# Side-chain swaps in a minibinder against a hemerythrin-like protein

The target was a bacterial hemerythrin-like domain-containing protein.

Target sequence: MEIVKWRAEYATLVAEFDEEHKQIVRLINELYNGLKEEQAEEVVKDALQELVEYTHFHFDHEERLMRRFLYPGYTEQKRQHDSFRSTINDVNAMVEQGVTGMGLPLLQMLREWLVTHILEVDKKYGTFFRDKGFG

Starting binder sequence: MNVEDMTLAELRAELARLSAIDDRNYRRWLAIFEDPNEDEETVASFRIGRRIIMLNLRIYALTR

This is the structural model for those sequences.
Amino acid sequence: MEIVKWRAEYATLVAEFDEEHKQIVRLINELYNGLKEEQAEEVVKDALQELVEYTHFHFDHEERLMRRFLYPGYTEQKRQHDSFRSTINDVNAMVEQGVTGMGLPLLQMLREWLVTHILEVDKKYGTFFRDKGFG
Amino acid sequence: MNVEDMTLAELRAELARLSAIDDRNYRRWLAIFEDPNEDEETVASFRIGRRIIMLNLRIYALTR
Repeated sequence: MEIVKWRAEYATLVAEFDEEHKQIVRLINELYNGLKEEQAEEVVKDALQELVEYTHFHFDHEERLMRRFLYPGYTEQKRQHDSFRSTINDVNAMVEQGVTGMGLPLLQMLREWLVTHILEVDKKYGTFFRDKGFG
Repeated sequence: MNVEDMTLAELRAELARLSAIDDRNYRRWLAIFEDPNEDEETVASFRIGRRIIMLNLRIYALTR
């Protein structure tokens, strides 16, 4: 079962980033299926941590290339990335202190935010980076 | 309404309300639909998750 289904309109047509976005989608769907199957809380927590770590890697990768090639949208992209990082870190801290029931709301937020971010923000850089020879 | 402007009682009341809506929508989805992305109400409900997160974070900050 997929809570996020990859759609052609999500593609930036920058191959590396499209593969990373697809990996994020796979990790979101894995977390969803773990929650749906009522897997042990530790298993769900590990899946969430993997998604968080990969998301940080992906944001860092995008930000490095945006800086390297002087993407005009860098400051706004980084601001949105930093806001999301802060929220995720705060949720992780709360879960580590024993707050329960956060898996489904967090998954819903991740699905909504990442799809919107990919569609409305990340796609804007696709033309820019293709003009620089990425693709 | 910003969560920073809400009292603890208001935060808890809204969290309880949204959590009940979210649970009912999720249970309905599991019973009726195989693909949540094709159900307009289910897609619209993903915003509830963000609000629930914000409410929980604010309550946690006020009560830790």

All structures and outcomes here were computed, not measured, with each effect drawn from a comparison of predicted interfaces.

## Contacts along the two binder helices

The predicted consequence of Y26H + S45D was weakened binding. In the starting design, binder Tyr26 on helix 1 lay against target Leu104, while Ser45 on helix 2 grazed target Gln108. A smaller, more polar ring may have suited the leucine less well, but the variant could not be placed reliably, and neither swap was tested alone.

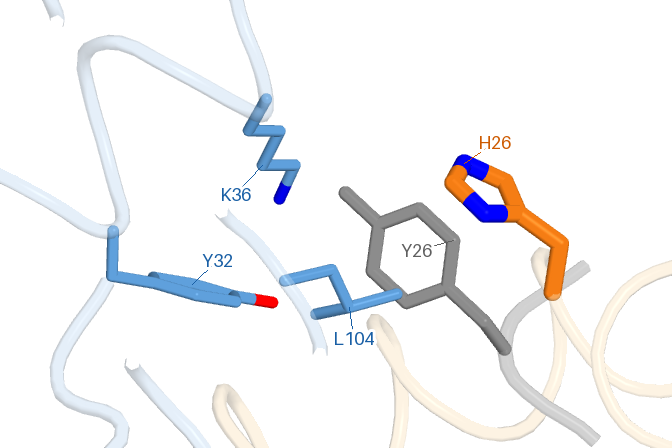
Y26H overlaid on the earlier pose near target Tyr32, Lys36 and Leu104, with the old side chain gray, the new one orange and target residues blue. The close-ups each come from a single predicted structure, whose polar contacts are dashed; a bond that most other predictions lack is treated as absent in the text.

Checked computationally, P36W + F46A + L57F looked like a large downgrade. The binder's loop residue Pro36 had touched target Met1, its Phe46 had met target Ile3, Gln108 and Arg111, and its Leu57 had covered target Asp90, Val91 and Met94. Removing one ring and adding bulk elsewhere disturbed all these sites at once, and no dependable pose emerged.

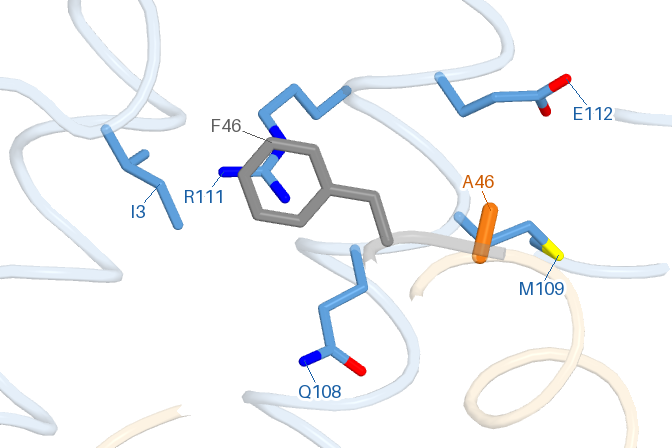
F46A beside target Ile3, Gln108 and Arg111.

E34L + F46Y was predicted to bind more loosely than the current lead, still the starting design. Binder Glu34, on helix 1, had only brushed target Met1. Tyrosine kept the ring at binder position 46 but added a hydroxyl, which can be costly if buried without a partner. With the pose uncertain, either swap could have been responsible.

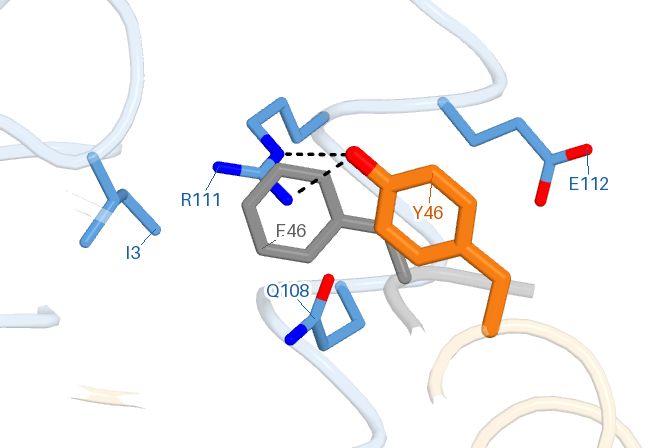
F46Y near target Ile3, Gln108, Arg111 and Glu112.

L57M greatly weakened predicted binding, and the variant found no convincing position on the target. Methionine is hydrophobic like leucine, but unbranched and more flexible. The starting pose may therefore have depended on the particular shape of binder Leu57 against target Val91 and Met94.

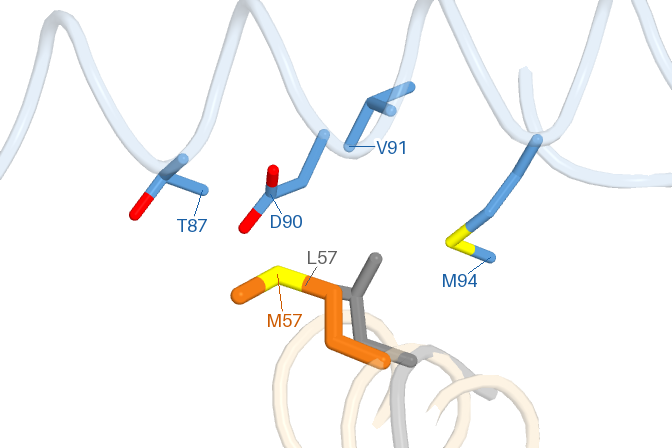
L57M among target Thr87, Asp90, Val91 and Met94.

## Around target Leu104 and Tyr32

In the model, G49L looked like a major upgrade. Binder Gly49, on helix 2, had scarcely reached target Pro105, Gln108 and Met109, whereas leucine packed against target Leu104 and Pro105. It probably filled empty space over this nonpolar patch, and leucine also favors a helix more than glycine does.

The pose shifted as well. Binder Leu30 moved from target Lys36 to Tyr32 and Leu104, and binder Phe33 reached target Ile3. Binder Asp22 lost its hydrogen bond to target Gln108, and binder Asp35 its salt bridge to target Lys5. This variant became the current lead.

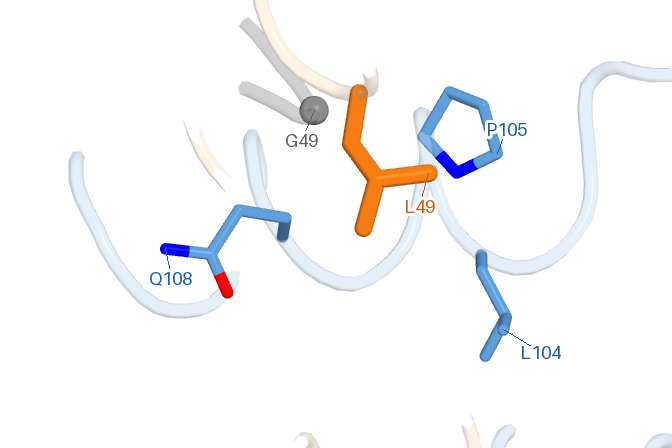
G49L beside target Leu104, Pro105 and Gln108.

F33V came out far looser than the current lead in the prediction. Binder Phe33, on helix 1, had nestled among target Ile3, Tyr32, Leu104, Leu107, Gln108 and Arg111, with its backbone hydrogen-bonded to that arginine. Valine was presumably too short to span this site, and the binder no longer had a well-defined pose.

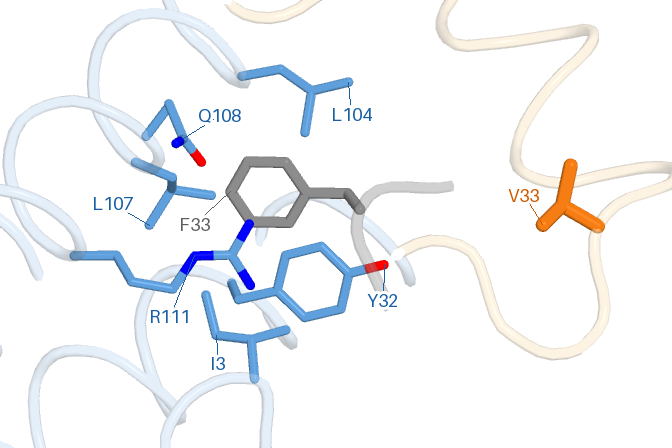
F33V overlaid on the earlier pose among target Ile3, Tyr32, Leu104, Leu107, Gln108 and Arg111.

The computed effect of A16S + E34L + N37G was much stronger binding. Binder positions 16, on helix 1, and 37, in the loop, made no steady target contact before or after. Binder Leu34 kept the packing on target Met1 and Tyr32 but gave up the glutamate's hydrogen bond to Tyr32 and salt bridge to Lys36.

Nearby, binder Tyr26 gained a hydrogen bond to the backbone of target Leu35, while binder Leu30 gained packing on that leucine and a backbone hydrogen bond to target Tyr32. Helix 1 seemed better seated, although no single swap could be credited, and E34L had earlier been part of a poorer variant. All three were carried forward in the current lead.

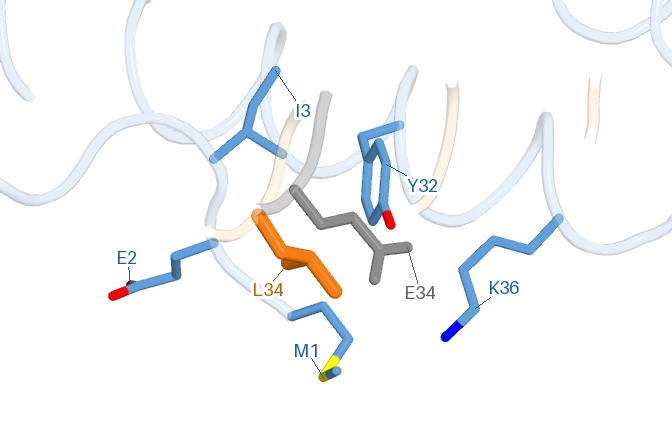
E34L near target Met1, Tyr32 and Lys36.

When modelled, F33L + L57A looked like a severe downgrade, with no trustworthy pose. Leucine kept binder position 33 hydrophobic but lacked the broad ring that had stretched between target Ile3 and Leu104. Alanine cut back the side chain that had touched target Met94. The result agreed with F33V, though either swap could have contributed.

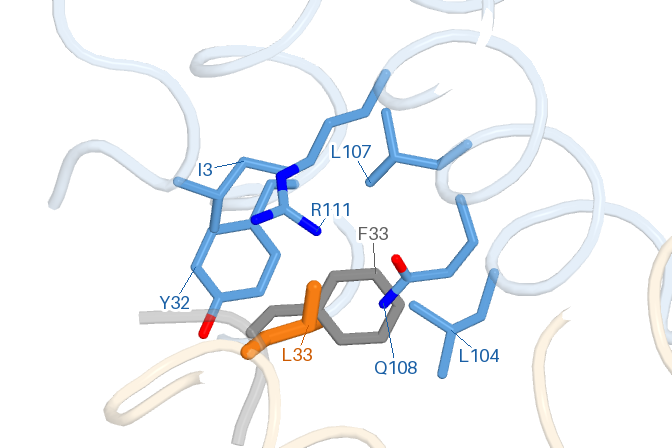
F33L among target Ile3, Tyr32, Leu104 and Leu107.

A31V + L34Q + L49E was expected to be much looser than the current lead, and its placement was unresolved. On helix 1, binder Ala31 had skimmed target Tyr32, and binder Leu34 had rested on target Met1 and Tyr32. Binder Leu49 had covered target Leu104, Pro105 and Gln108. Putting an amide and a charge on these largely nonpolar surfaces was a plausible cause.

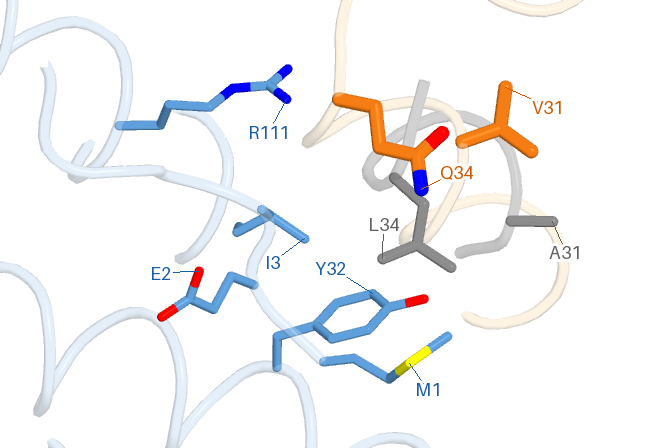
L34Q and A31V overlaid on the earlier pose near target Met1, Ile3 and Tyr32.

L30F weakened binding in the prediction. Like the leucine on helix 1 before it, binder Phe30 touched target Tyr32, Leu35, Lys36 and Leu104 and kept its backbone hydrogen bond. However, binder Tyr26 lost its bond to target Leu35, and helix 2 exchanged contacts with target Pro105 and Gln108 for others with Met102 and Thr87. The larger ring may have nudged the binder off its best seating.

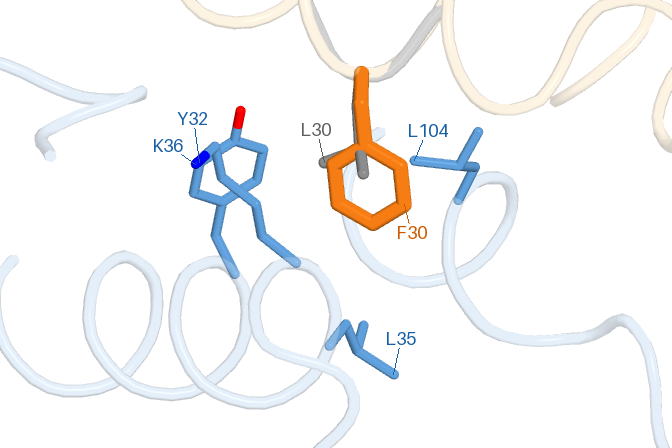
L30F beside target Tyr32, Leu35, Lys36 and Leu104.

By computation, F33W + I53L + Y60F was a steep downgrade. Binder Trp33 still met target Ile3, Leu107, Gln108 and Arg111, but lost Tyr32, Leu104 and the backbone hydrogen bond, suggesting a ring too large for the site. On helix 2, binder Leu53 kept target Met109 but left Pro105, while binder Phe60 added target Ala93 to Asp90 and Met94. The bond from binder Tyr26 to target Leu35 also disappeared, and no one swap could be blamed.

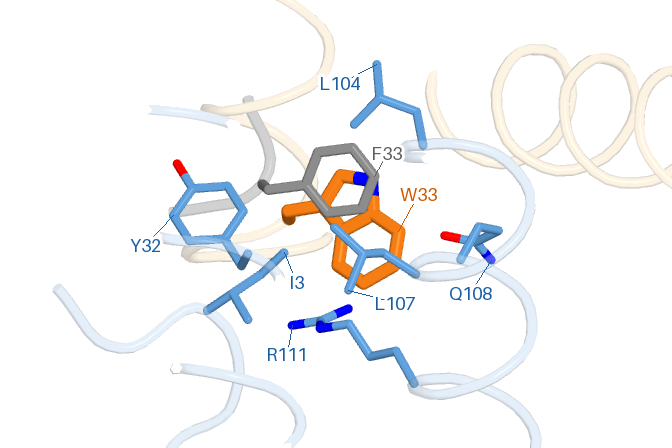
F33W among target Ile3, Tyr32, Leu104, Leu107, Gln108 and Arg111.

L30W was modelled as looser than the current lead. Binder Trp30 kept target Tyr32 and Leu104 and reached Leu107, but lost Leu35, Lys36 and its backbone hydrogen bond. Binder Tyr26 came away from target Leu35 and Leu104, and binder Phe33 from target Tyr32. As with phenylalanine, extra bulk here seemed to cost the neighbors their contacts.

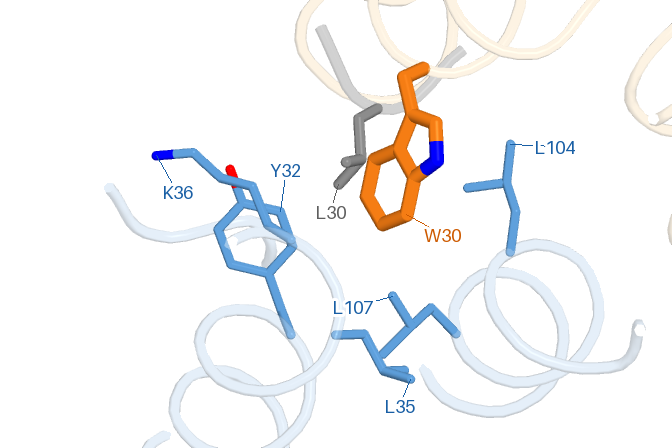
L30W near target Tyr32, Leu35, Lys36, Leu104 and Leu107.

The predicted result of L30K + L49Y + L57Q was weaker binding, on a different part of the target. The binder's leucines had sat on target Tyr32, Leu104 and Met94, among others. Now binder Lys30 grazed target Leu70, binder Tyr49 lay on target Leu65, Arg68, Phe69 and Phe134, and binder Gln57 hydrogen-bonded to target Glu20 and the Glu16 backbone. Replacing the leucines with more polar residues probably spoiled the match to the original site.

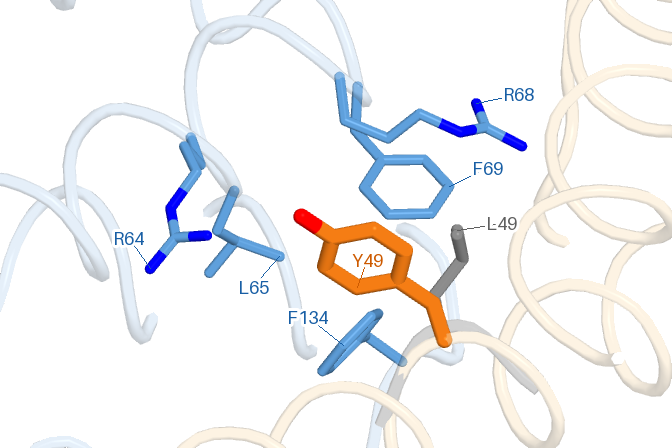
L49Y near target Leu65, Arg68, Phe69 and Phe134, with the old binder overlaid on the new pose.

## The rim of the interface and the binder loop

In the calculation, Y26V + R27G + F46I looked like a large downgrade. Binder Val26 hardly reached target Leu104 and lacked the tyrosine's hydrogen bond to target Leu35. Its neighbor Gly27 gave up the arginine's bond to the target Lys36 backbone and salt bridge to target Glu38. Binder Ile46 kept target Gln108 but lost Arg111. Each side chain had shrunk, and the losses may have added up.

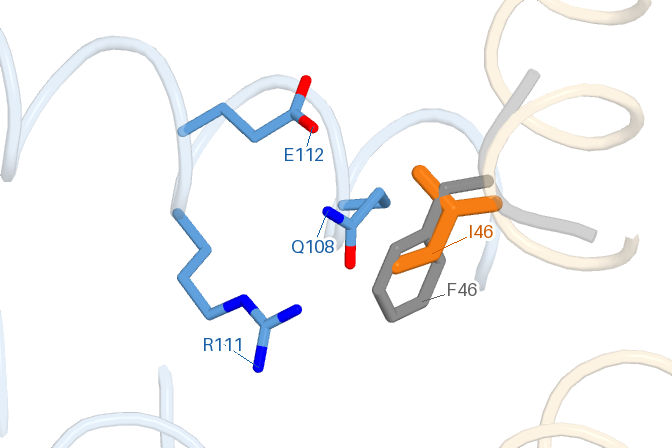
F46I near target Gln108, Arg111 and Glu112.

D22Q + S45T was predicted to be tighter than the current lead. On helix 1, binder Asp22 had only skirted target Gly101, Leu104 and Pro105, whereas glutamine hydrogen-bonded to the Gly101 backbone and packed on Pro105. Binder Trp29 also gained contact with target Leu104. Binder position 45 had no steady contact before or after, so the longer, neutral glutamine was the likelier contributor, though it was not tested alone. Both swaps joined the current lead.

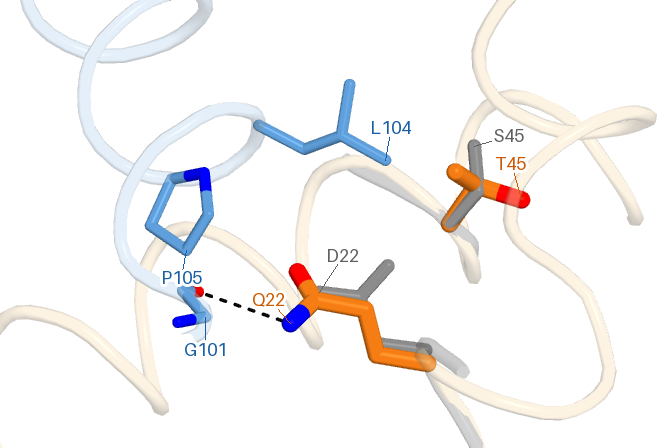
D22Q and S45T, with target Gly101, Leu104 and Pro105.

Q22T + P36I + I53L roughly preserved predicted binding. Binder Thr22 lost the hold on target Gly101 and Pro105 and merely brushed Leu104, while binder Leu53 kept target Met109 but left Pro105. In the loop, binder Ile36 packed on target Arg111, which proline had only grazed. Binder Phe33 lost that arginine, and binder Trp29 lost target Leu104. The contacts did not explain why these losses cost so little, and the current lead was retained.

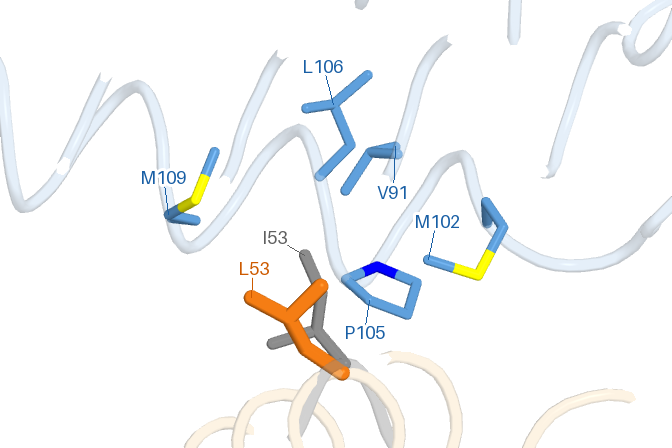
I53L near target Pro105, Leu106 and Met109.

Checked by prediction, P36D made no appreciable difference. Binder Pro36 had been at the fringe of target Arg111, and aspartate made no steady contact despite its opposite charge. This loop position apparently contributed little, and the swap was not kept.

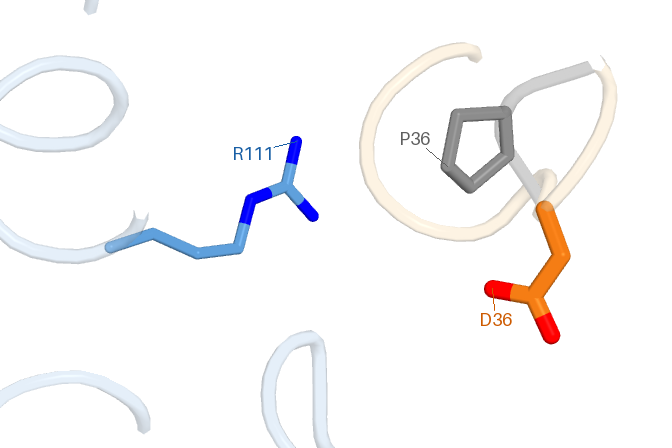
P36D near target Arg111.

## The assembled interface

The best design carried A16S + D22Q + E34L + N37G + S45T + G49L. It had a confidently modelled interface and was predicted to bind far better than the start.

Final binder sequence: MNVEDMTLAELRAELSRLSAIQDRNYRRWLAIFLDPGEDEETVATFRILRRIIMLNLRIYALTR

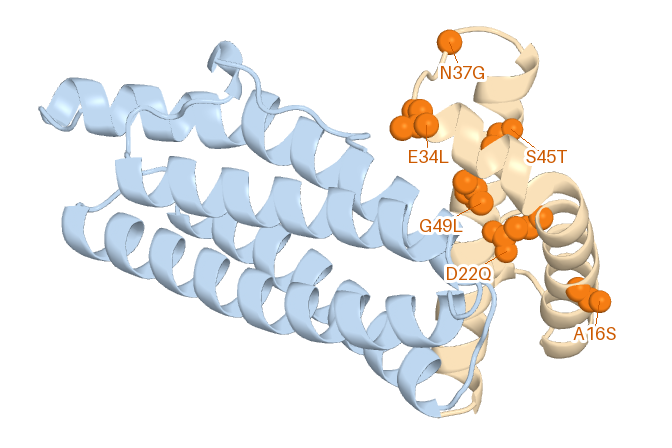
The final complex, with the target pale blue, the binder pale orange and side chains that differ from the start as orange spheres.

The predictions favored a hydrophobic core of well-matched sizes around target Tyr32, Leu104 and Pro105. The best-supported binder residues were Leu49 over the target's leucine and proline, Phe33 reaching across to target Ile3 and Arg111, and Leu30 beside target Tyr32 and Leu35. Binder Leu57 on target Met94 was also worth keeping, though it was tested alone only in the starting pose.

Around that core, with evidence only from combined swaps, the predictions favored binder Leu34 on target Met1 and Tyr32, and Phe46 on target Gln108. They also favored long polar or aromatic binder side chains able to reach the target's backbone: Gln22 to Gly101, Tyr26 to Leu35 and Arg27 to Lys36. Binder position 36 appeared tolerant in the final pose.

The predictions argued against aromatic rings at binder position 30, smaller side chains at 33 and, less certainly, tryptophan at 33 or charged and polar replacements for the interface leucines.